Designing a minibinder for ribosomal RNA large subunit methyltransferase H

A tryptophan sits in a loop of the target, with methionines close by on either side. That loop, its neighbouring helices and the chain's C-terminal tail make up most of our site on ribosomal RNA large subunit methyltransferase H from Alphaproteobacteria.

The target sequence: MQVTLLTVGRLKNGPEKQLIDTYVKRCPWPVSIHEVEEKRPIKGVERMAREGDLLQKALKDHGGAAPYIIALDERGKTMRSPDFAKLIEKRQDAGTANLVFLIGGADGYAPDIKQQAHSLLSLGEMTWPHMMARVLICEQLYRASCILAGHPYHKD

The starting design, a four-helix minibinder of 75 residues: SDYSDEPMTEEEIELFRELLAKFLEAQAMGDPEKFLELYYGEEGKQFNALMRKYFGYAISEEEAEAWARRHRHHH

In silico complex, binder last:
């Protein structure tokens, strides 16, 4: 199984990339990250529609034939790390080739891309800076790997 | 004043990872009193210091209290 992050916005070199690289390096799954960005200074509904089109293309280009798609959304389920690890294990046992995480822009998703998600995930109801979403997902993937392997990183 | 663009040290990376994991678990539990205990404690202060230093942001007291209020009323 491989893991693919499809994310709106380009992350410059800095502490966020440093953290992401550290977690991805430790994951037992190949993790790839594909960034999409609308460079025109559009706003509101038009921006969401364009970002949705970019995510749709990225999903077609990098999602493979039958991806399992999880969209990050504040309305999604907040999972404890053991429950997230069980979701990962279930996808592996089901023969999922590509586990895809969608990370929308600051304004959220256009409806058509969001409707393709098989589930919605929340990283908590705190207002995290949108740049942190990638870091948070990569940390949770690493933690899930430790739980599944019995590694002491995640403990009582 | 300004957040740092210098790389995190190995020790800071490990500390940030540990503290982030505690905040994510506290949020997932949905326990407002345990969340505020973490936020106002030494670990919460350390987390916000790293967030300010490297990311230019921190969980404000207003934001933490608002989260706690929402979970008291939706719990």
């Amino acid at each position: 199984m491989q893991v693919t992050l499809l994310t709106v916005g380009r992350l410059k070199n800095g502490p966020e990339k440093q953290l992401i690289d550290t977690y991805v390096k430790r994951c037992p799954w190949p993790v790839s990250i594909h960034e999409v960005e609308e460079k025109r200074p559009i706003k509101g509904v038009e921006r969401m529609a364009r970002e949705g089109d970019l995510l749709q293309k990225a999903l077609k280009d990098h999602g493979g034939a039958a991806p399992y798609i999880i969209a990050l959304d504040e309305r999604g389920k907040t999972m404890r790390s053991p429950d997230f690890a069980k979701l990962i294990e279930k996808r592996q046992d089901a023969g999922t080739a590509n586990l895809v995480f969608l990370i929308g822009g600051a304004d959220g998703y256009a409806p058509d891309i969001k409707q393709q998600a098989h589930s919605l995930l929340s990283l908590g109801e705190m207002t995290w800076p949108h740049m942190m979403a990638r870091v948070l997902i990569c940390e949770q993937l690493y933690r899930a790997s430790c739980i599944l392997a019995g590694h002491p990183y995640h403990k009582d | 004043s300004d957040y740092s663009d210098e790389p995190m040290t190995e020790e800071e990376i490990e500390l940030f990872r540990e503290l982030l994991a505690k905040f994510l678990e506290a949020q997932a539990m949905g326990d407002p009193e345990k969340f505020l205990e973490l936020y106002y404690g030494e670990e919460g202060k350390q987390f916000n210091a790293l967030m300010r230093k490297y990311f230019g942001y921190a969980i404000s007291e207003e934001e933490a209290e608002a989260w706690a209020r929402r979970h008291r009323h939706h719990h």

Each round mutates the parent sequence, meaning the best design so far, and is compared with it. Every structure, gain, loss and tie here is estimated by computer rather than measured.

Q27, on binder helix 1, rests against target M126 and hydrogen-bonds to its backbone. What happens with Q27->L? The design ranks higher and becomes the parent sequence. Leucine gives up the hydrogen bond but touches both M126 and W128, while binder E63 and W67 gain hydrogen bonds to the same target loop. The shorter side chain may let that loop settle more comfortably against the binder.

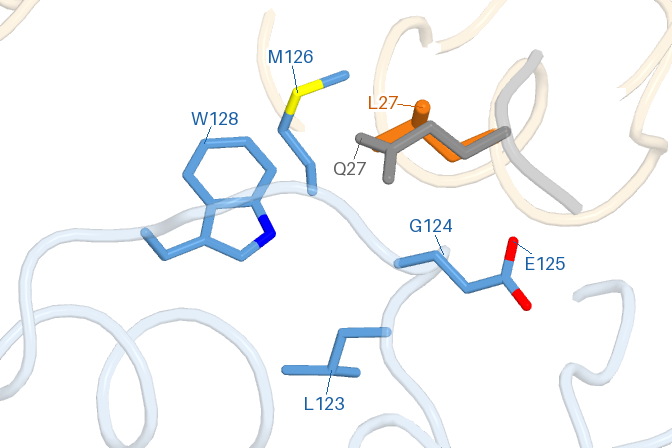
Q27->L, with the old side chain in gray, the new one in orange, and target residues including M126 and W128 in blue. Each close-up shows one of several predicted models, with close polar atoms joined by dashes; the discussion ignores those that don't recur across predictions.

On binder helix 4, H71 hydrogen-bonds to target E125. How does a larger ring, H71->W, fare? It brings a predicted loss, so histidine stays. The tryptophan finds no steady contact with the target, and binder W67 loses its bond to the backbone of target G124. The small polar ring is probably better placed to meet the glutamate.

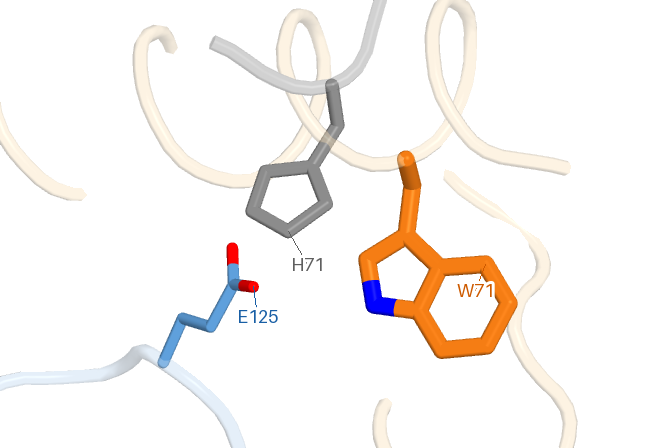
H71->W beside target E125.

R17, on binder helix 1, lies against target T22, Y23 and R26, its positive charge close to that of R26. What should we expect from R17->M? This mutation is predicted to boost binding and is carried forward. Methionine touches the same target residues, so the likely benefit is that a long, flexible side chain remains while the repulsion disappears.

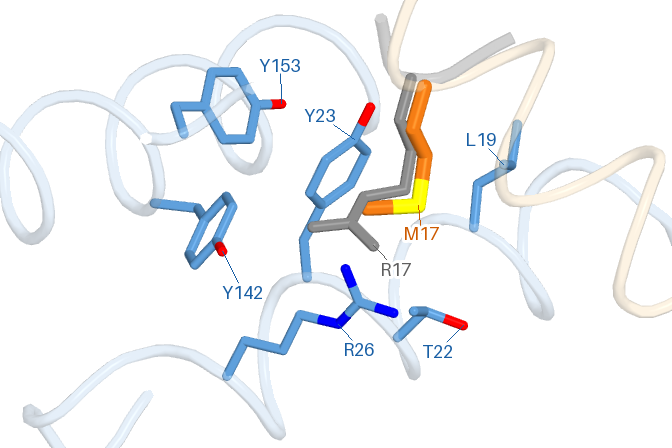
R17->M among target residues including T22, Y23 and R26.

A turn earlier, binder I13 touches target T22. Does moving the side chain's branch point, I13->L, matter? The ranking is essentially unchanged, and isoleucine stays. Leucine meets target Q18 and L19 instead, while binder F16, M17 and L20 each give up some packing. The rearranged contacts seem roughly to balance.

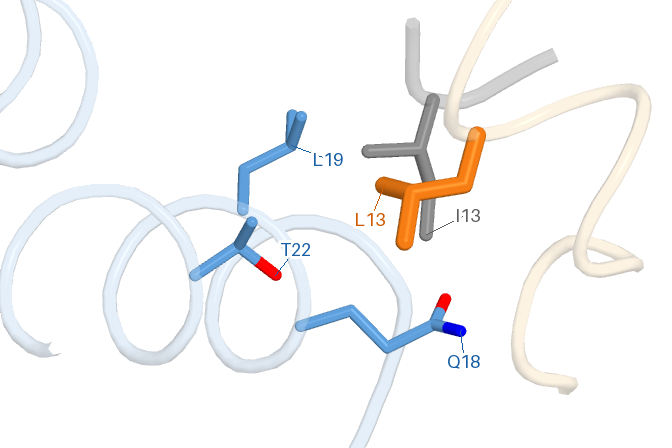
I13->L with target Q18, L19 and T22.

Binder L27 now sits against target M126 and W128. What if it becomes a polar residue of similar shape, L27->N? The two designs rank about level, and the parent sequence keeps leucine. Asparagine only grazes target L123, G124 and M126, though binder L20 picks up the contact with W128. Greasiness alone therefore cannot explain leucine's edge over glutamine; perhaps what suits this spot is the shorter length that leucine and asparagine share.

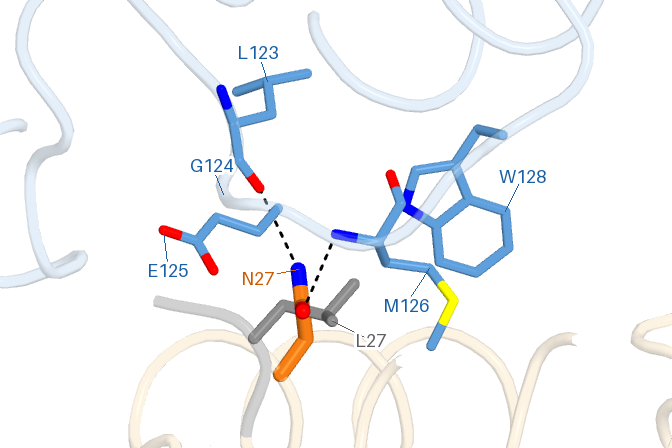
L27->N near target L123, G124, M126 and W128.

W67, on binder helix 4, leans on target E125 and M126. What comes of removing its ring with W67->Q? Predicted binding hardly moves, and the mutation is set aside. Glutamine still reaches M126, and binder R70 now lies against E125, which suggests that neighbours can cover for the ring.

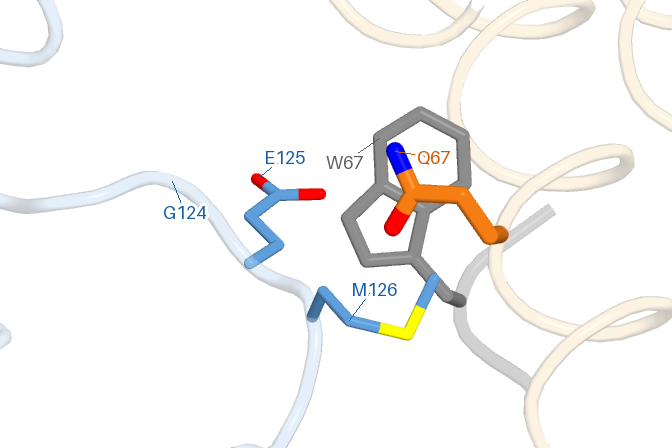
W67->Q alongside target G124, E125 and M126.

Binder M17 contacts target T22, Y23 and the positively charged R26. How does a negative charge, M17->D, do here? It ranks far lower, and methionine is retained. Aspartate does form a salt bridge with R26 and hydrogen bonds to target Y23 and Y153, but it also comes close to the negative target E139, and binder E14 loses its own bridge to R26. Repulsion and the cost of stripping water from a carboxylate plausibly outweigh the new bonds.

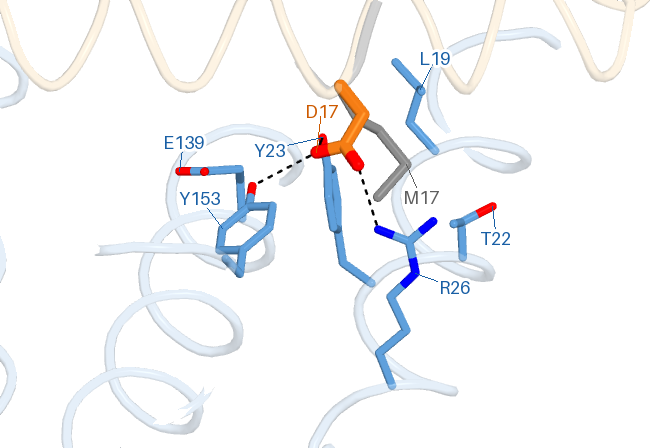
M17->D with target residues including Y23, R26, E139 and Y153.

In the parent sequence, that salt bridge joins E14 on binder helix 1 to target R26. What does shortening the acid, E14->D, do? The result is a near tie, so glutamate stays. Aspartate only just reaches R26, suggesting that this bridge contributes little on its own.

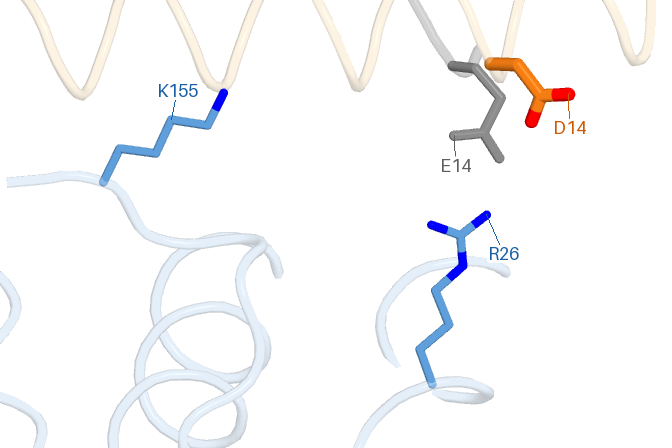
E14->D with target R26 and K155.

A21, midway along binder helix 1, touches target Y153, and its backbone hydrogen-bonds to target R143. What follows from enlarging it, A21->L? The mutant underperforms in silico and is dropped. Leucine lies against target E139 instead, and binder M17 shifts from target T22 and R26 toward L19, V135 and E139. The extra bulk appears to disturb how the helix sits.

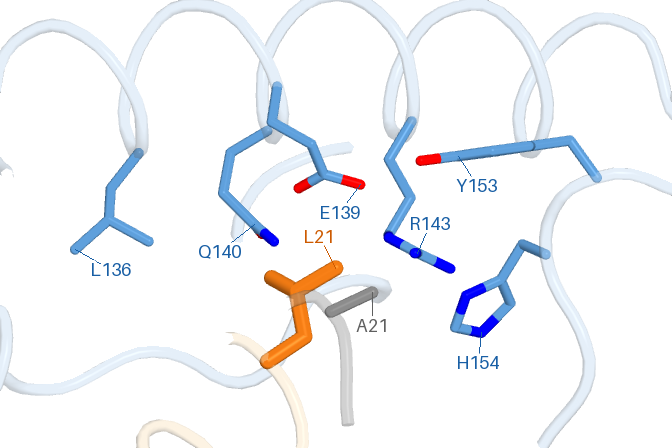
A21->L amid target residues including E139, R143 and Y153.

A turn further on, binder E25 hydrogen-bonds to target S81. Where does a shorter, neutral side chain, E25->N, leave the design? It outperforms the parent sequence in silico and takes its place. Asparagine hydrogen-bonds to target R143 and the backbone of target K155, and also rests against K155, while binder M29 reaches target D156. An amide can both donate and accept hydrogen bonds, which may help it engage the target's tail.

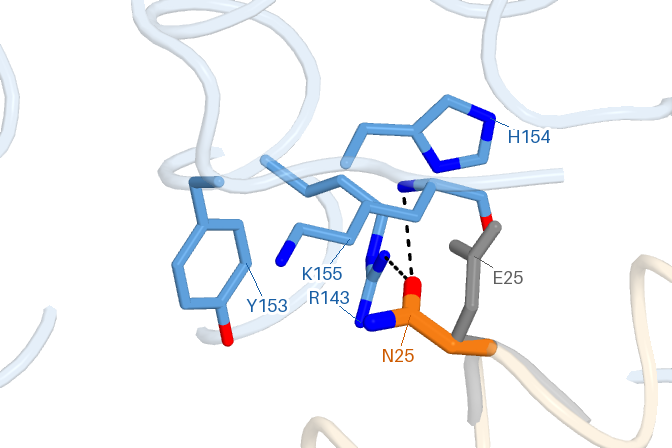
E25->N, with the old binder laid onto the new pose, beside target R143, Y153, H154 and K155.

On binder helix 3, F55 nestles among target P15, E16, L19, M131 and M132. What does asparagine do in this setting, as F55->N? It is predicted to diminish binding, so phenylalanine remains. Of those target residues, asparagine touches only E16. A small amide presumably cannot fill the largely nonpolar space that the ring occupies.

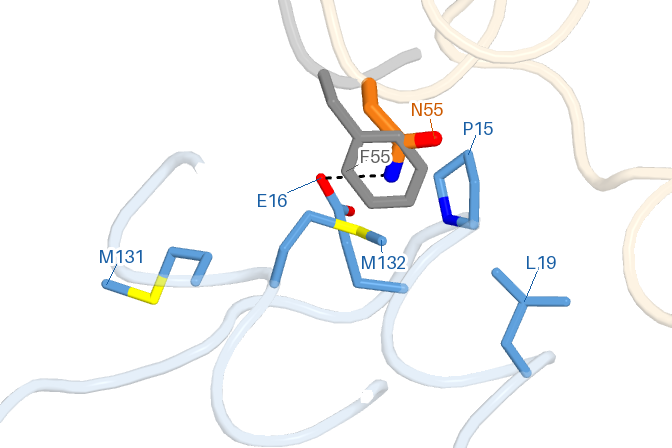
F55->N with target P15, E16, L19, M131 and M132.

M8, in the binder's opening loop, touches target P15 and L19, and its backbone hydrogen-bonds to target Q18. How does another long side chain, M8->K, compare? This round gives a predicted loss, and the mutation is discarded. Lysine keeps only the contact with P15, which binder F55 no longer touches. Its charge may be unwelcome beside this nonpolar patch, unsettling the loop and its backbone bond.

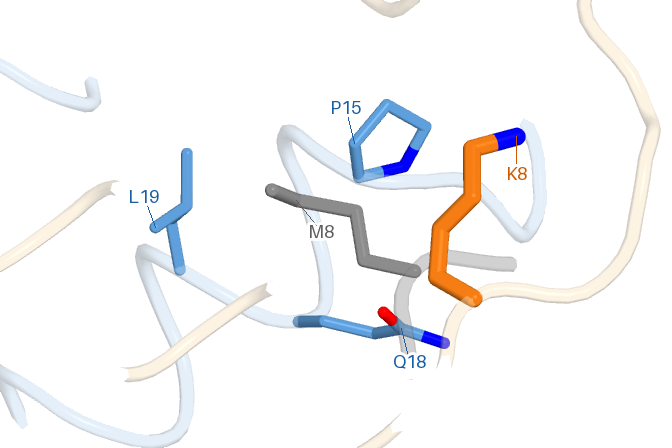
M8->K next to target P15, Q18 and L19.

Back on binder helix 1, L24 sits against target L136 and E139. What is the effect of a much bigger side chain, L24->W? The design ranks lower, and leucine is kept. Tryptophan meets target L123, Q140 and R143 instead, while binder M17, M51 and F55 lose contact with target L19, W128 and M131, respectively. Making room for the ring probably loosens the fit elsewhere.

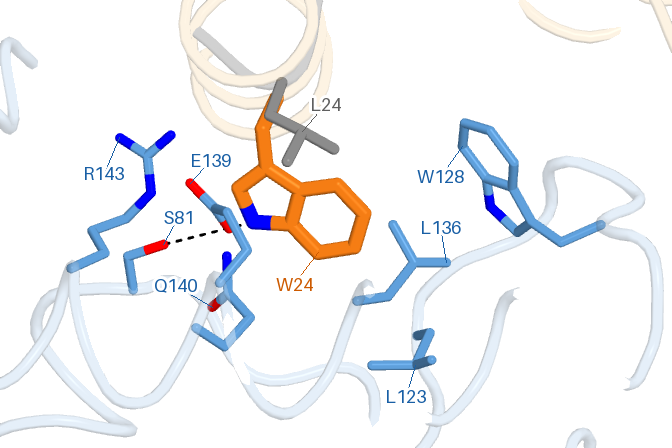
L24->W among target residues including L123, L136, E139, Q140 and R143.

Consider binder M8 again, lying on target P15 and L19 with its backbone bonded to target Q18. What about M8->Q? It ranks about the same, and methionine stays. Like lysine, glutamine keeps P15 and loses L19, but the backbone bond survives and binder I13 takes up L19. The lysine result thus seems to reflect charge or the lost bond more than a need for methionine.

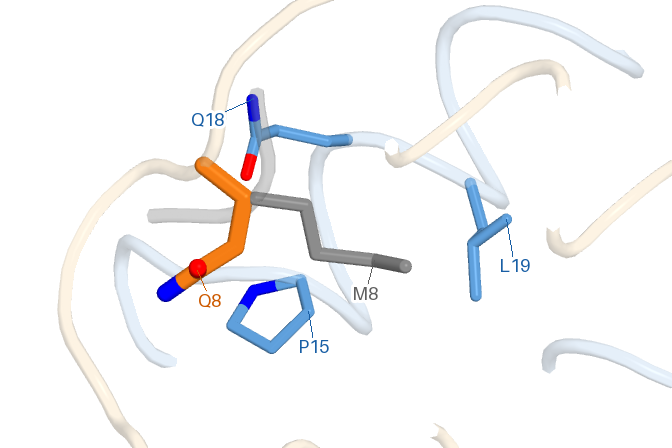
M8->Q next to target P15, Q18 and L19.

E63, on binder helix 4, contacts target M126 and T127, hydrogen-bonding to both the side chain and backbone of T127. What happens when E63->A trims it to a methyl group? The predicted effect is neutral, and the parent sequence stands. Alanine has no lasting target contact, while binder N25 gains a bond to the backbone of target Y153. The glutamate's bonds may do little more than replace bonds to water.

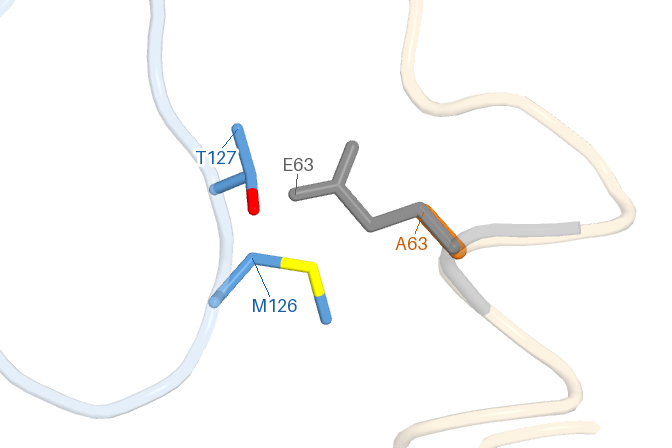
E63->A facing target M126 and T127.

Further along that helix, binder R70 forms a salt bridge with target E125. How does an aromatic residue, R70->Y, fare? There is no clear predicted gain or loss, so arginine stays. Tyrosine lies against E125, and binder E63 loses its bonds to target T127 as binder Y57 gains one to the T127 backbone. These polar contacts look exchangeable.

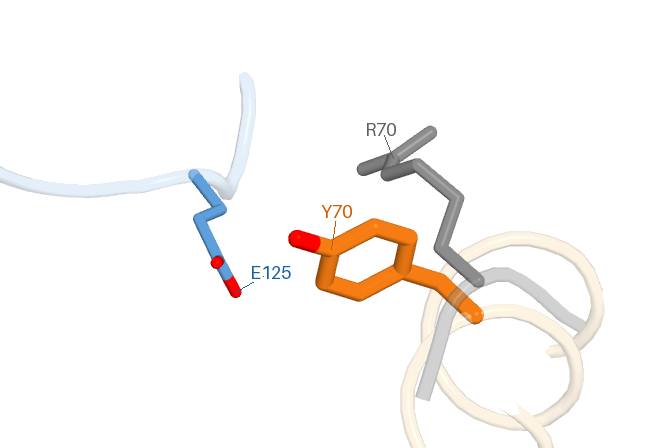
R70->Y beside target E125.

Binder M17 now touches target L19 as well as T22, Y23 and R26. What does a polar ring, M17->H, bring? It underperforms in silico and is not kept. Histidine contacts L19, T22 and Y23 and hydrogen-bonds to Y23, but no longer reaches R26. Together with the arginine and aspartate results, this suggests that flexible, nonpolar packing matters more here than polar bonds.

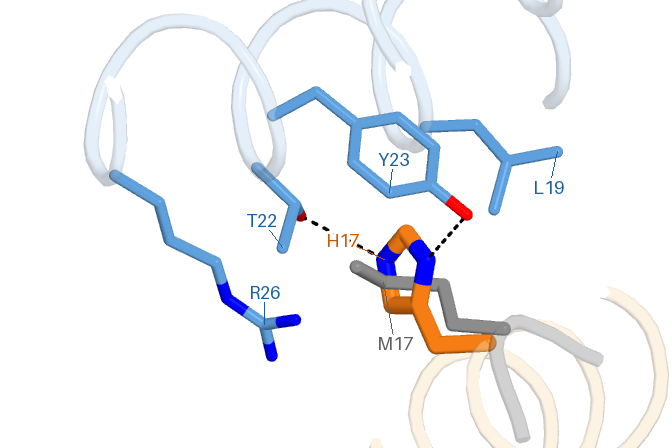
M17->H with target L19, T22, Y23 and R26.

Binder E63 still lies on target M126 and hydrogen-bonds to target T127. What if E63->D keeps the charge but shortens the reach? The ranking holds roughly steady, and glutamate remains. Aspartate merely brushes those residues, and binder Y57 bonds to the T127 backbone. As with alanine, the glutamate's contacts appear dispensable.

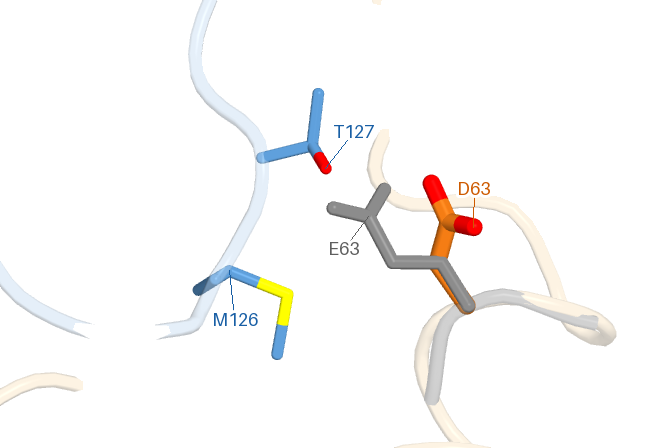
E63->D facing target M126 and T127.

Binder W67 rests on target M126, next to the acidic E125. How does a positive charge, W67->R, play out? It comes out about even in silico and is not adopted. Arginine touches both residues and hydrogen-bonds to the E125 backbone, while binder E63 loses its packing on that loop. Since tryptophan, glutamine and arginine perform alike, this position seems tolerant.

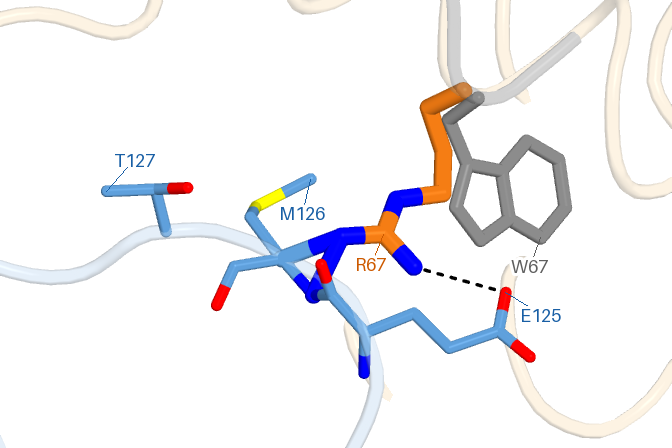
W67->R alongside target E125, M126 and T127.

The best design overall carries Q27->L/R17->M/E25->N. It ranks far higher than the starting design, and its interface is predicted with confidence.

Its sequence: SDYSDEPMTEEEIELFMELLAKFLNALAMGDPEKFLELYYGEEGKQFNALMRKYFGYAISEEEAEAWARRHRHHH

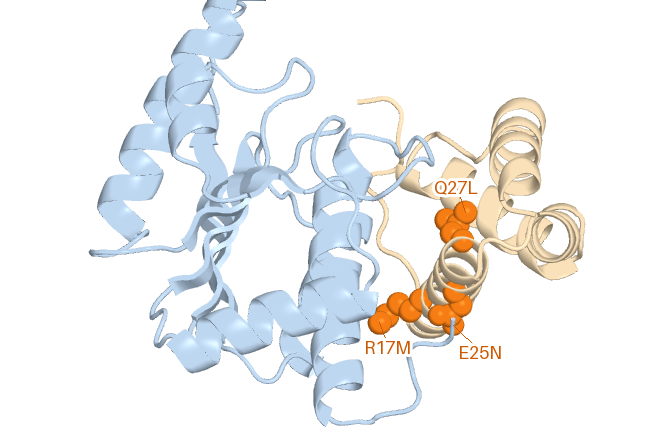
The whole final complex, with the target in pale blue, the binder in pale orange and the side chains that differ from the start as orange spheres.

So what does this target want from a binder? Along binder helix 1, the predictions favor a flexible, nonpolar methionine at 17 against target L19, T22, Y23 and R26, a small residue at 21 beside target Y153, and a leucine-sized one at 24 against target L136 and E139. They favor asparagine at 25 to bond with target R143 and the K155 backbone, and a compact side chain, leucine or asparagine, at 27 beside target M126. Elsewhere on the binder, they favor phenylalanine at 55 among target P15, L19, M131 and M132, an uncharged residue at 8, and histidine at 71 facing target E125.

Binder positions 13, 14, 63, 67 and 70 tolerate the substitutions tried, even where a hydrogen bond or salt bridge disappears. What the predictions disfavor is a charged or polar residue at 17, aspartate above all, along with extra bulk at 21, 24 or 71, lysine at 8, and a small polar side chain at 55.